# A minibinder against phosphopantetheine adenylyltransferase

An exposed β-strand edge poses a mixed chemical problem. Its backbone offers hydrogen bonds in a fixed geometry, while the side chains around it range from oily to charged, and any polar group that a binder covers loses contact with water. The site studied here, on phosphopantetheine adenylyltransferase, combined such an edge with neighbouring helices and loops. All structures were computed, and every verdict on binding was a prediction from a modelled interface, not a measurement.

Target sequence: MSKIAIFPGSFDPFTKGHEDIVRRSLPLFDKVIIAIGNNAQKNRYFEIDYIIPKIESCFEKTDNVEVKVFKGLTAEFAKESGAQFLIRGLRNTTDFEYENSISQANKYLWKDLETVFMITSPHLAYISSSLIRDIHKYDGDVSGFLPYKI

Starting binder: MEEFEDFEEEEEITGEYTPEKGRELLELLKELNKNPEKTQASLIINFATGRWRLIIRRRRRRR

This is the structural model for those sequences.
């Protein structure tokens, strides 16, 4: 049985913190799917079509990472993808309590999924997509937070 | 110049999940990941069964 994990998020943008989580998860799984949630009611700062090739460029030397876009429930996308694992990156204790609460509330929807919690490497823990968007909006240099050029 | 890719060792620890145990496991997870070039750990929780697994991967320095 292939071990397939999904790593869902908005990735607006995909950061060095996200890359760290993906790379550290690779030894645990046969395939990791970076799953970009396409919520039609939420405006993106970076368009999905722009971000996909940037993410893909990070993993050109890796044969078991895919990038996909999905709509609707993460649990349904996981089922469609044949995934048994949901990856969640944690930067702090507050993230964990939030994720734990959400997972408990949805455990029957997620009965066929196991949740994989991974701590962001300490030197990357300060990086967030919202921080990057704020800096970029005012023409600040964000190159140090990203695993690719924009 | 040191590399940490000579050998990987994997350890798995399991138990029953409770919210109180979750906080304990998070602190352990943070400690184990202080130096991710040497030790990396992941916490896997099955919320439907109430079981957890902690997978610890260690790398050795080259001699």
């Amino acid at each position: 049985m292939s071990k397939i994990a999904i790593f869902p998020g908005s990735f607006d943008p995909f950061t060095k913190g996200h890359e760290d989580i993906v790379r550290r998860s690779l030894p645990l799984f046969d395939k990791v799917i970076i799953a970009i949630g396409n919520n039609a009611q939420k405006n993106r700062y970076f368009e999905i079509d722009y971000i996909i090739p940037k993410i893909e460029s990070c993993f050109e030397k890796t044969d078991n990472v895919e990038v996909k876009v999905f709509k609707g429930l993460t649990a349904e996308f996981a089922k469609e993808s044949g995934a048994q694992f949901l990856i969640r990156g944690l930067r702090n204790t507050t993230d964990f309590e939030y994720e734990n609460s959400i997972s408990q509330a949805n455990k029957y929807l997620w009965k066929d999924l196991e949740t994989v919690f991974m701590i962001t490497s300490p030197h990357l823990a300060y990086i967030s997509s919202s921080l990057i968007r704020d800096i970029h909006k005012y023409d600040g240099d964000v190159s140090g937070f990203l695993p690719y050029k924009i | 110049m040191e590399e940490f890719e000579d050998f990987e060792e994997e350890e798995e620890i399991t138990g029953e999940y409770t919210p109180e145990k979750g906080r304990e496991l998070l602190e352990l997870l943070k400690e184990l990941n202080k130096n991710p070039e040497k030790t990396q750990a992941s916490l896997i929780i099955n919320f439907a069964t109430g079981r957890w697994r902690l997978i610890i991967r260690r790398r050795r320095r080259r001699r």

In the starting model, the binder's second strand paired with target T115 and F117, with its helix and third strand on either side. Each mutant was made from the current lead, initially this design, and compared with it.

## The paired strand and the loop after it

Q40I decreased predicted affinity. On the binder's second strand, Q40 had rested against target R24, which isoleucine only grazed. A short, branched hydrocarbon was probably a poorer partner for arginine than a flexible amide.

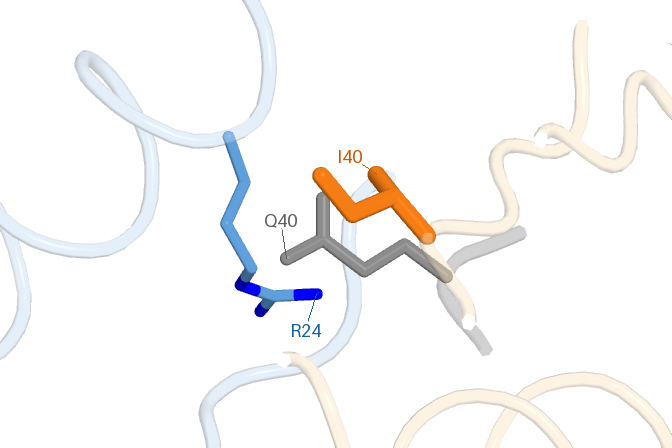
Q40I beside target R24, with the old side chain in gray, the new one in orange and the target in blue. Here and below, any dashes link polar atoms that lie close in one sampled model; the description keeps to bonds found in a majority of the models.

With I45A, further along that strand, the modelled interaction got weaker. Alanine preserved the backbone hydrogen bond to target T115 but gave up isoleucine's packing against target F117, suggesting that strand pairing alone did not account for this position's contribution.

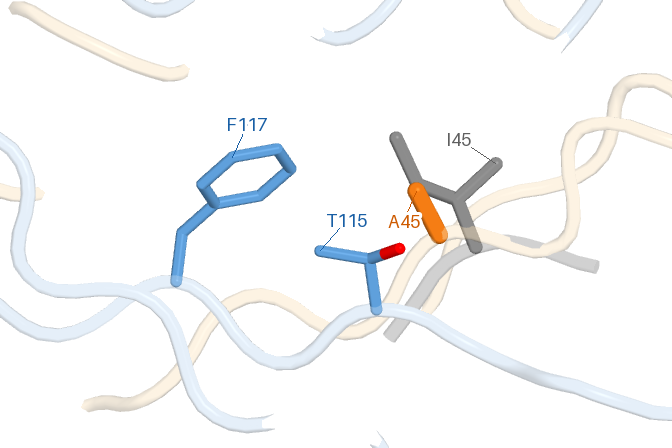
I45A with target T115 and F117.

F47S ranked far lower. From the loop after the strand, the binder's phenylalanine had lain among target S103, Q104, T115 and F117, bridging a helix and a strand. The serine mutant could not be placed reliably, plausibly because a small hydroxyl group could not replace the buried ring.

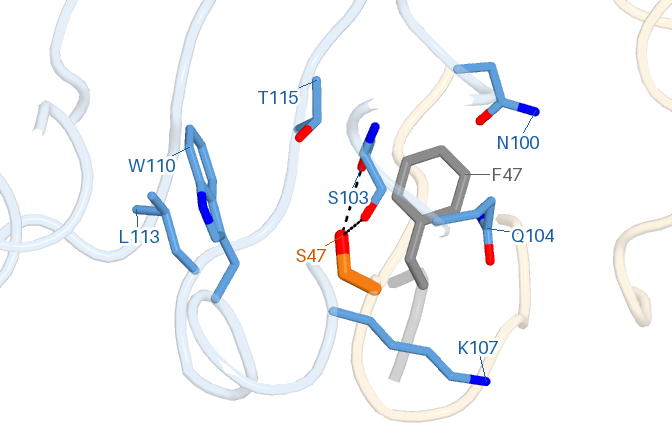
F47S with target residues including S103, Q104 and T115.

## The helix and its neighbours

K34D, on the binder's helix, was inferior by the score. Lysine and aspartate both merely brushed target P122, and binder F47 even gained a contact with target N100. The contacts did not explain the cost of this charge reversal.

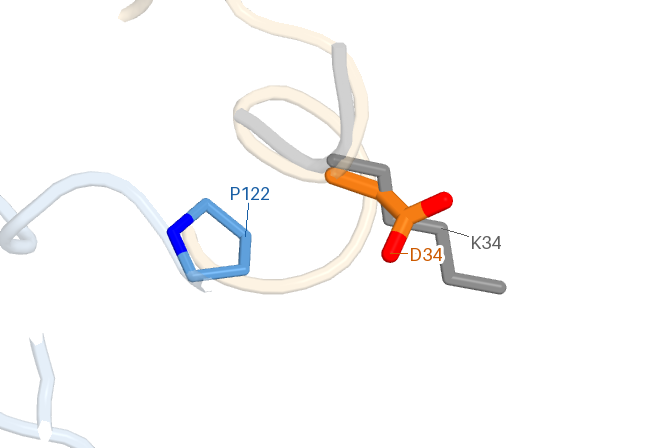
K34D near target P122.

Predicted affinity decreased sharply with L29Y. This helix leucine had made a hydrophobic contact with target I119, whereas the mutant had no dependable binding mode. Tyrosine may have been too bulky or too polar for the space between helix and target.

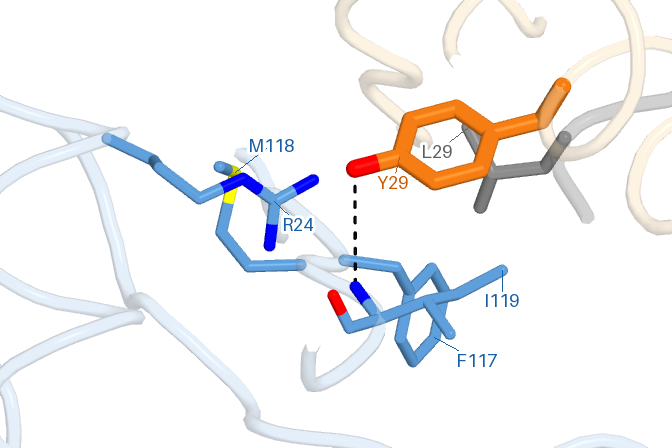
L29Y with target R24, F117, M118 and I119.

## Along the strand edge and into the loop

L43E made the modelled interaction much weaker. Binder L43 had been hydrogen-bonded to target F117, backbone to backbone, and with glutamate no convincing complex emerged. Since glutamate has the same backbone groups, the likely problem was a charge forced into nonpolar surroundings.

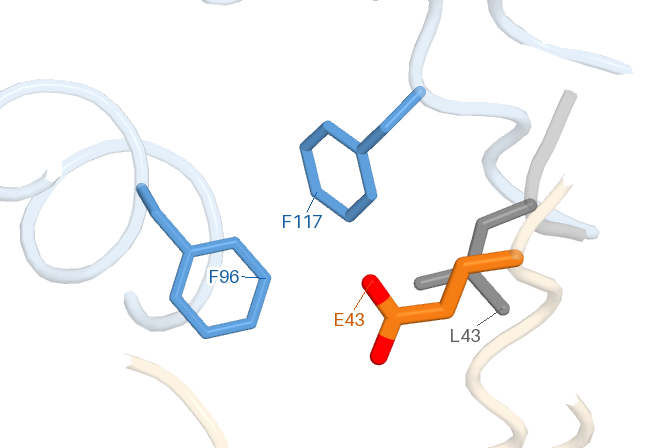
L43E with target F96 and F117.

Q40K ranked far below the current lead. The glutamine's contact with target R24 disappeared and lysine found no lasting partner, although binder L29 picked up target F117. Repulsion from the arginine could explain why lysine fared worse than isoleucine here.

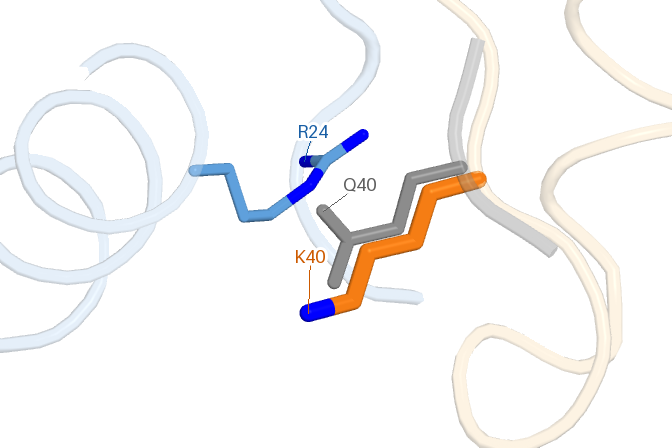
Q40K beside target R24.

A48R left predicted affinity essentially unchanged and was not kept. The loop alanine had already touched target K111, and arginine added a hydrogen bond to that residue's backbone. The cost of ordering a long, positive side chain beside a lysine may have cancelled the gain.

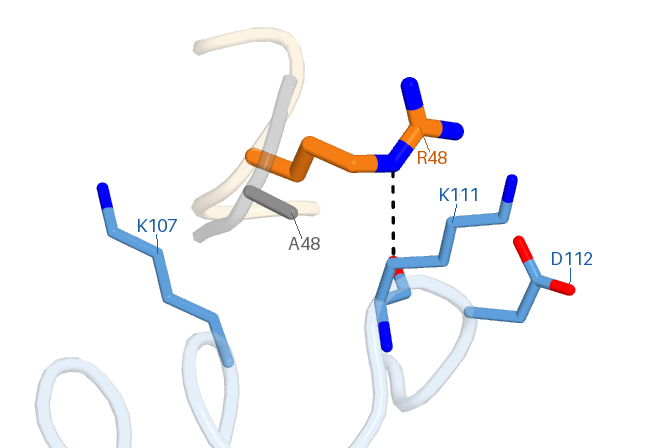
A48R with target K107, K111 and D112.

F47L was markedly inferior by the score. The ring's contacts with the target helix and strand gave way to an uncertain placement of the binder. Leucine is also hydrophobic, so greasiness alone apparently could not stand in for phenylalanine's size and flat shape.

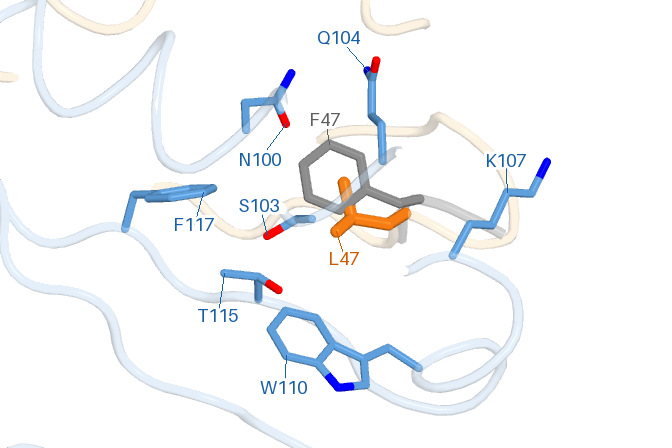
F47L with target residues including S103, Q104, T115 and F117.

I45Q brought a large decrease in predicted affinity. Glutamine retained the backbone bond to target T115 and the contact with F117, and it also reached target F96, while binder F47 gained target N100. Those additions probably could not repay the cost of stripping water from an amide between aromatic rings.

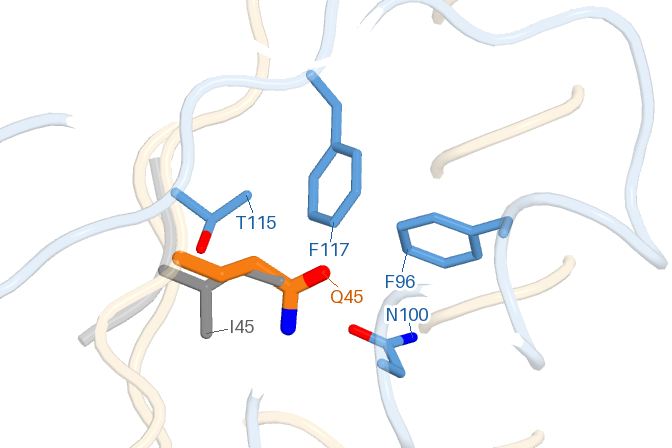
I45Q with target F96, N100, T115 and F117.

The modelled interaction got far weaker with F47M. Methionine is long, nonpolar and adaptable, yet no trustworthy arrangement replaced the phenylalanine's fit between target S103 and F117. This again suggested a preference for a rigid aromatic ring.

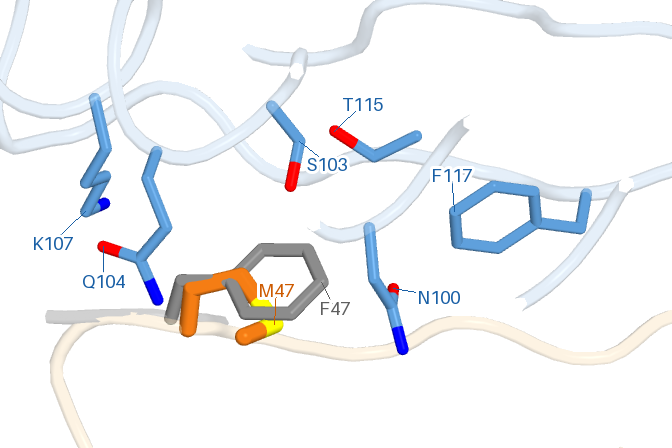
F47M with target residues including S103, K107, T115 and F117.

## Around the target's strand

N33W ranked much lower. On the binder's helix, asparagine had hydrogen-bonded to target R24, whereas tryptophan lay against R24 and I119 without that bond. The broader surface seemed a poor exchange for a specific polar interaction.

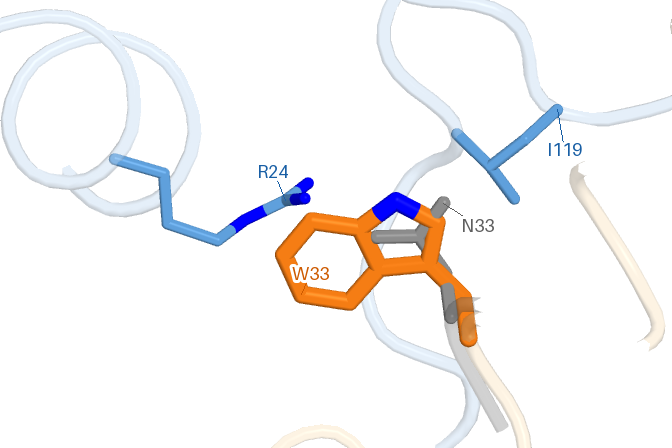
N33W with target R24 and I119.

With I45L, predicted affinity decreased steeply. Isoleucine had paired with target T115 and leaned on F117, but its isomer left the complex poorly defined. Branching at the β-carbon favours strand geometry, and moving the branch outward may have disturbed both the strand and its packing.

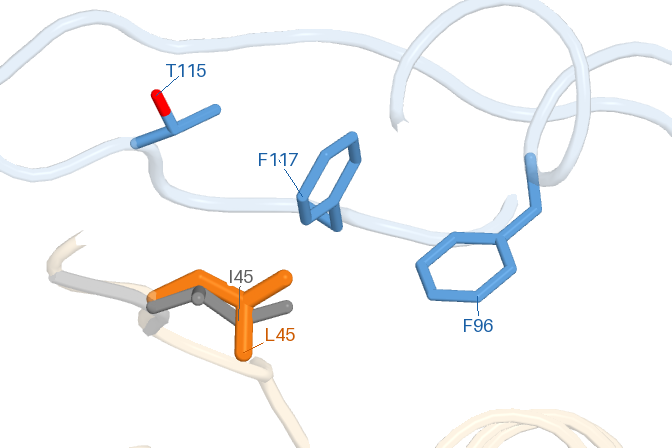
I45L with target F96, T115 and F117.

F47R was far inferior by the score. As with the other replacements of this loop residue, the model settled on no reliable complex. Arginine offered size and a planar tip, but its charge presumably did not suit the space that phenylalanine had filled beside target T115 and F117.

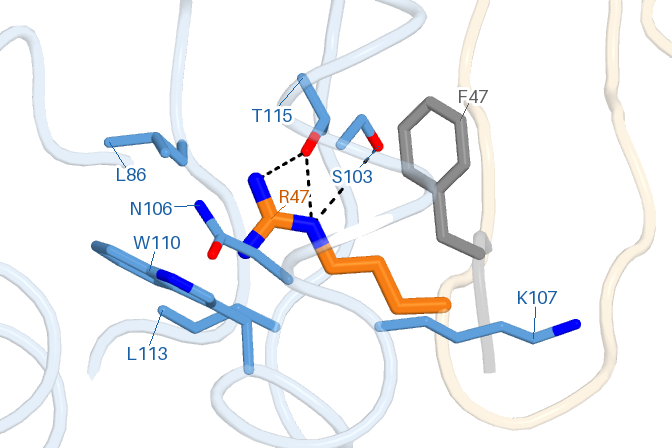
F47R with target residues including S103, K107, W110 and T115.

## The flanks of the interface

R57Y weakened the modelled interaction. On the binder's third strand, arginine had touched target P27, and tyrosine covered both P27 and L28. The extra packing did not explain the decline, though losing a positive charge might have mattered.

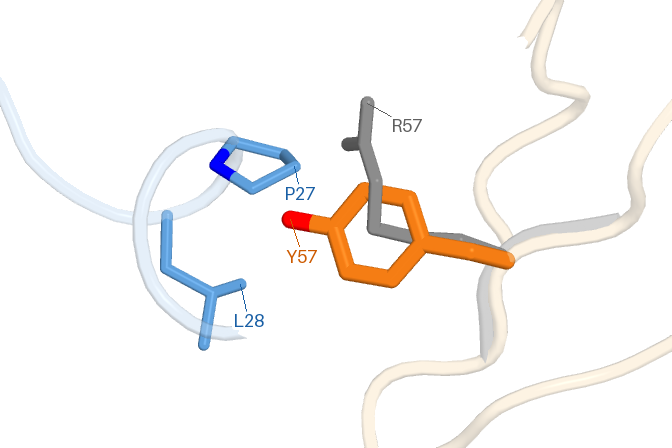
R57Y with target P27 and L28.

G22M ranked about level with the current lead and was not carried forward. The helix glycine had scarcely reached target F96, while methionine settled against its ring. Any benefit may have been offset by the cost of restraining a flexible side chain.

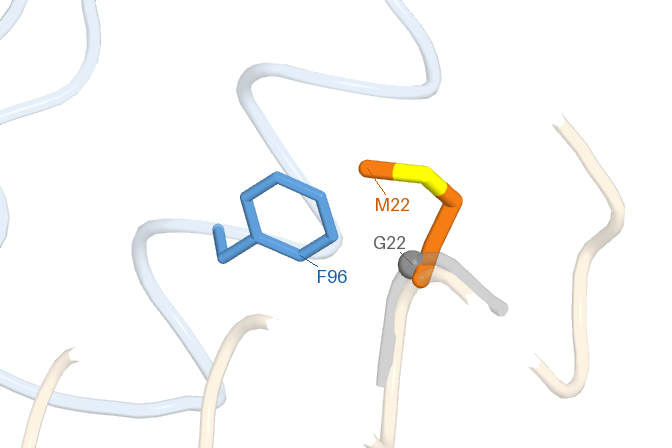
G22M beside target F96.

## The central strand and the adjoining target helix

S42A increased predicted affinity and became the current lead. On the binder's second strand, serine and alanine alike made only glancing contact with target L28, V116, F117 and M118. The gains appeared nearby, where binder L29 now met target F117 and binder I44 met target F85. Removing a hydroxyl from this hydrophobic setting may have let the surfaces fit more closely.

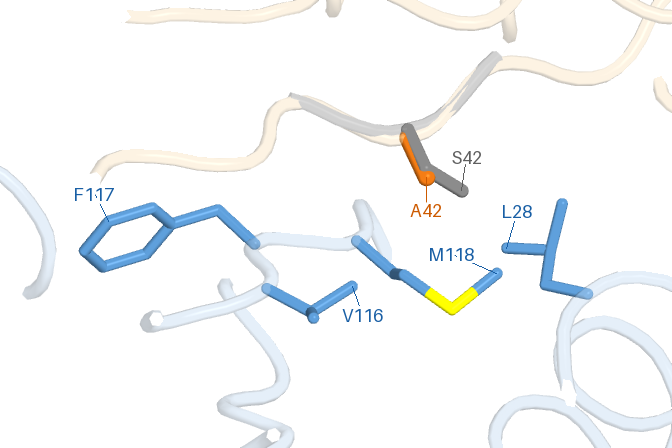
S42A with target L28, V116, F117 and M118.

I45N, made on the S42A background, ranked lower. In the current lead, isoleucine lay against target F96 and F117. Asparagine kept F117 and the backbone bond to target T115, but exchanged F96 for a hydrogen bond to target N100, while binder F47 gained contact with target Q104. The new bond apparently did not make up for the lost nonpolar fit.

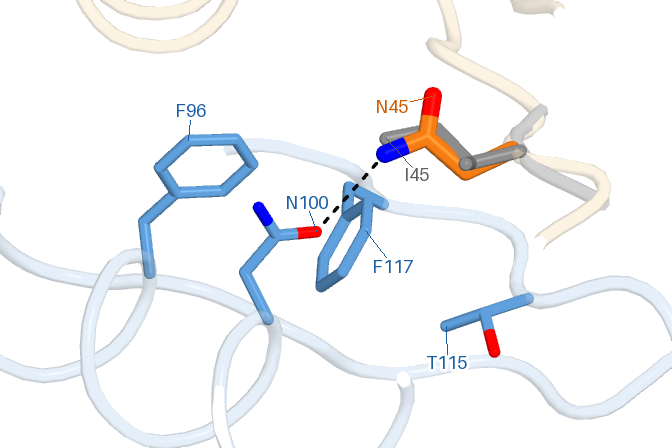
I45N with target F96, N100, T115 and F117.

With Y17L the modelled interaction got stronger, and the mutation was kept alongside S42A. The loop tyrosine had hydrogen-bonded to target N100, whereas leucine rested on target F96. The binder's helix also gained contacts: L26 met target D95, and K30 lay against target N92 and hydrogen-bonded to its backbone. Covering the aromatic ring, together with these additions, probably outweighed the lost bond.

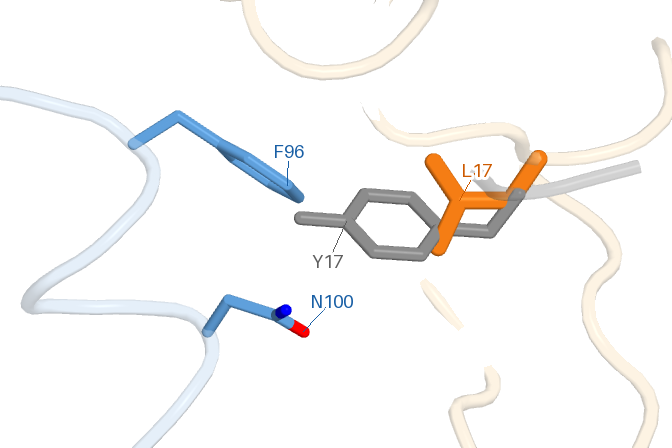
Y17L with target F96 and N100.

## The whole interface

The best design was S42A+Y17L, which ranked far higher than the start and had a confidently predicted interface.

Final binder: MEEFEDFEEEEEITGELTPEKGRELLELLKELNKNPEKTQAALIINFATGRWRLIIRRRRRRR

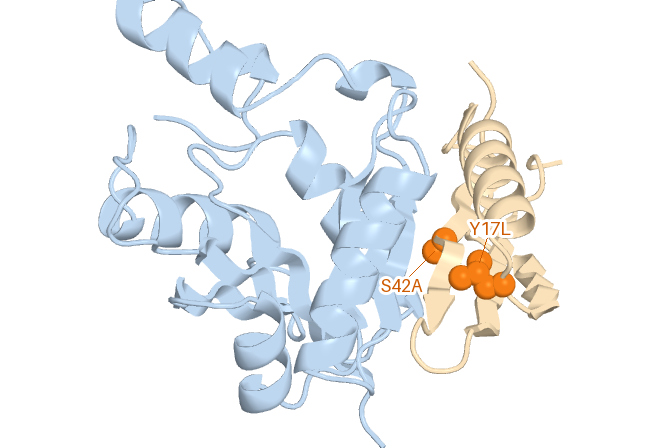
The final complex, with the target in pale blue, the binder in pale orange and the side chains changed by S42A+Y17L as orange spheres.

The predictions favoured a binder that paired its strand with target F117 and T115, through the backbones of L43 and I45, and surrounded that pairing with closely fitted nonpolar side chains. Phenylalanine at binder position 47 and β-branched isoleucine at 45 outranked every replacement tried, including hydrophobic ones. Leucine was preferred to the alternative tested at binder positions 17, 29 and 43, covering target F96, F117 and I119, and alanine was preferred to serine at 42.

Near target R24, the models favoured the neutral amides of binder N33 and Q40, and elsewhere they favoured keeping binder K34 and R57. Salt bridges from binder R23 to target E97 and from binder R53 to target E114 appeared in the final model, but their contributions were not tested.

The predictions argued against polar or charged side chains at binder positions 43, 45 and 47, bulky aromatics at 29 and 33, and a positive charge at 40. Extra contacts alone were a poor guide, since several mutants gained them and ranked no higher. Predicted affinity increased where a hydroxyl-bearing side chain near the target's hydrophobic surface gave way to a smaller, nonpolar one.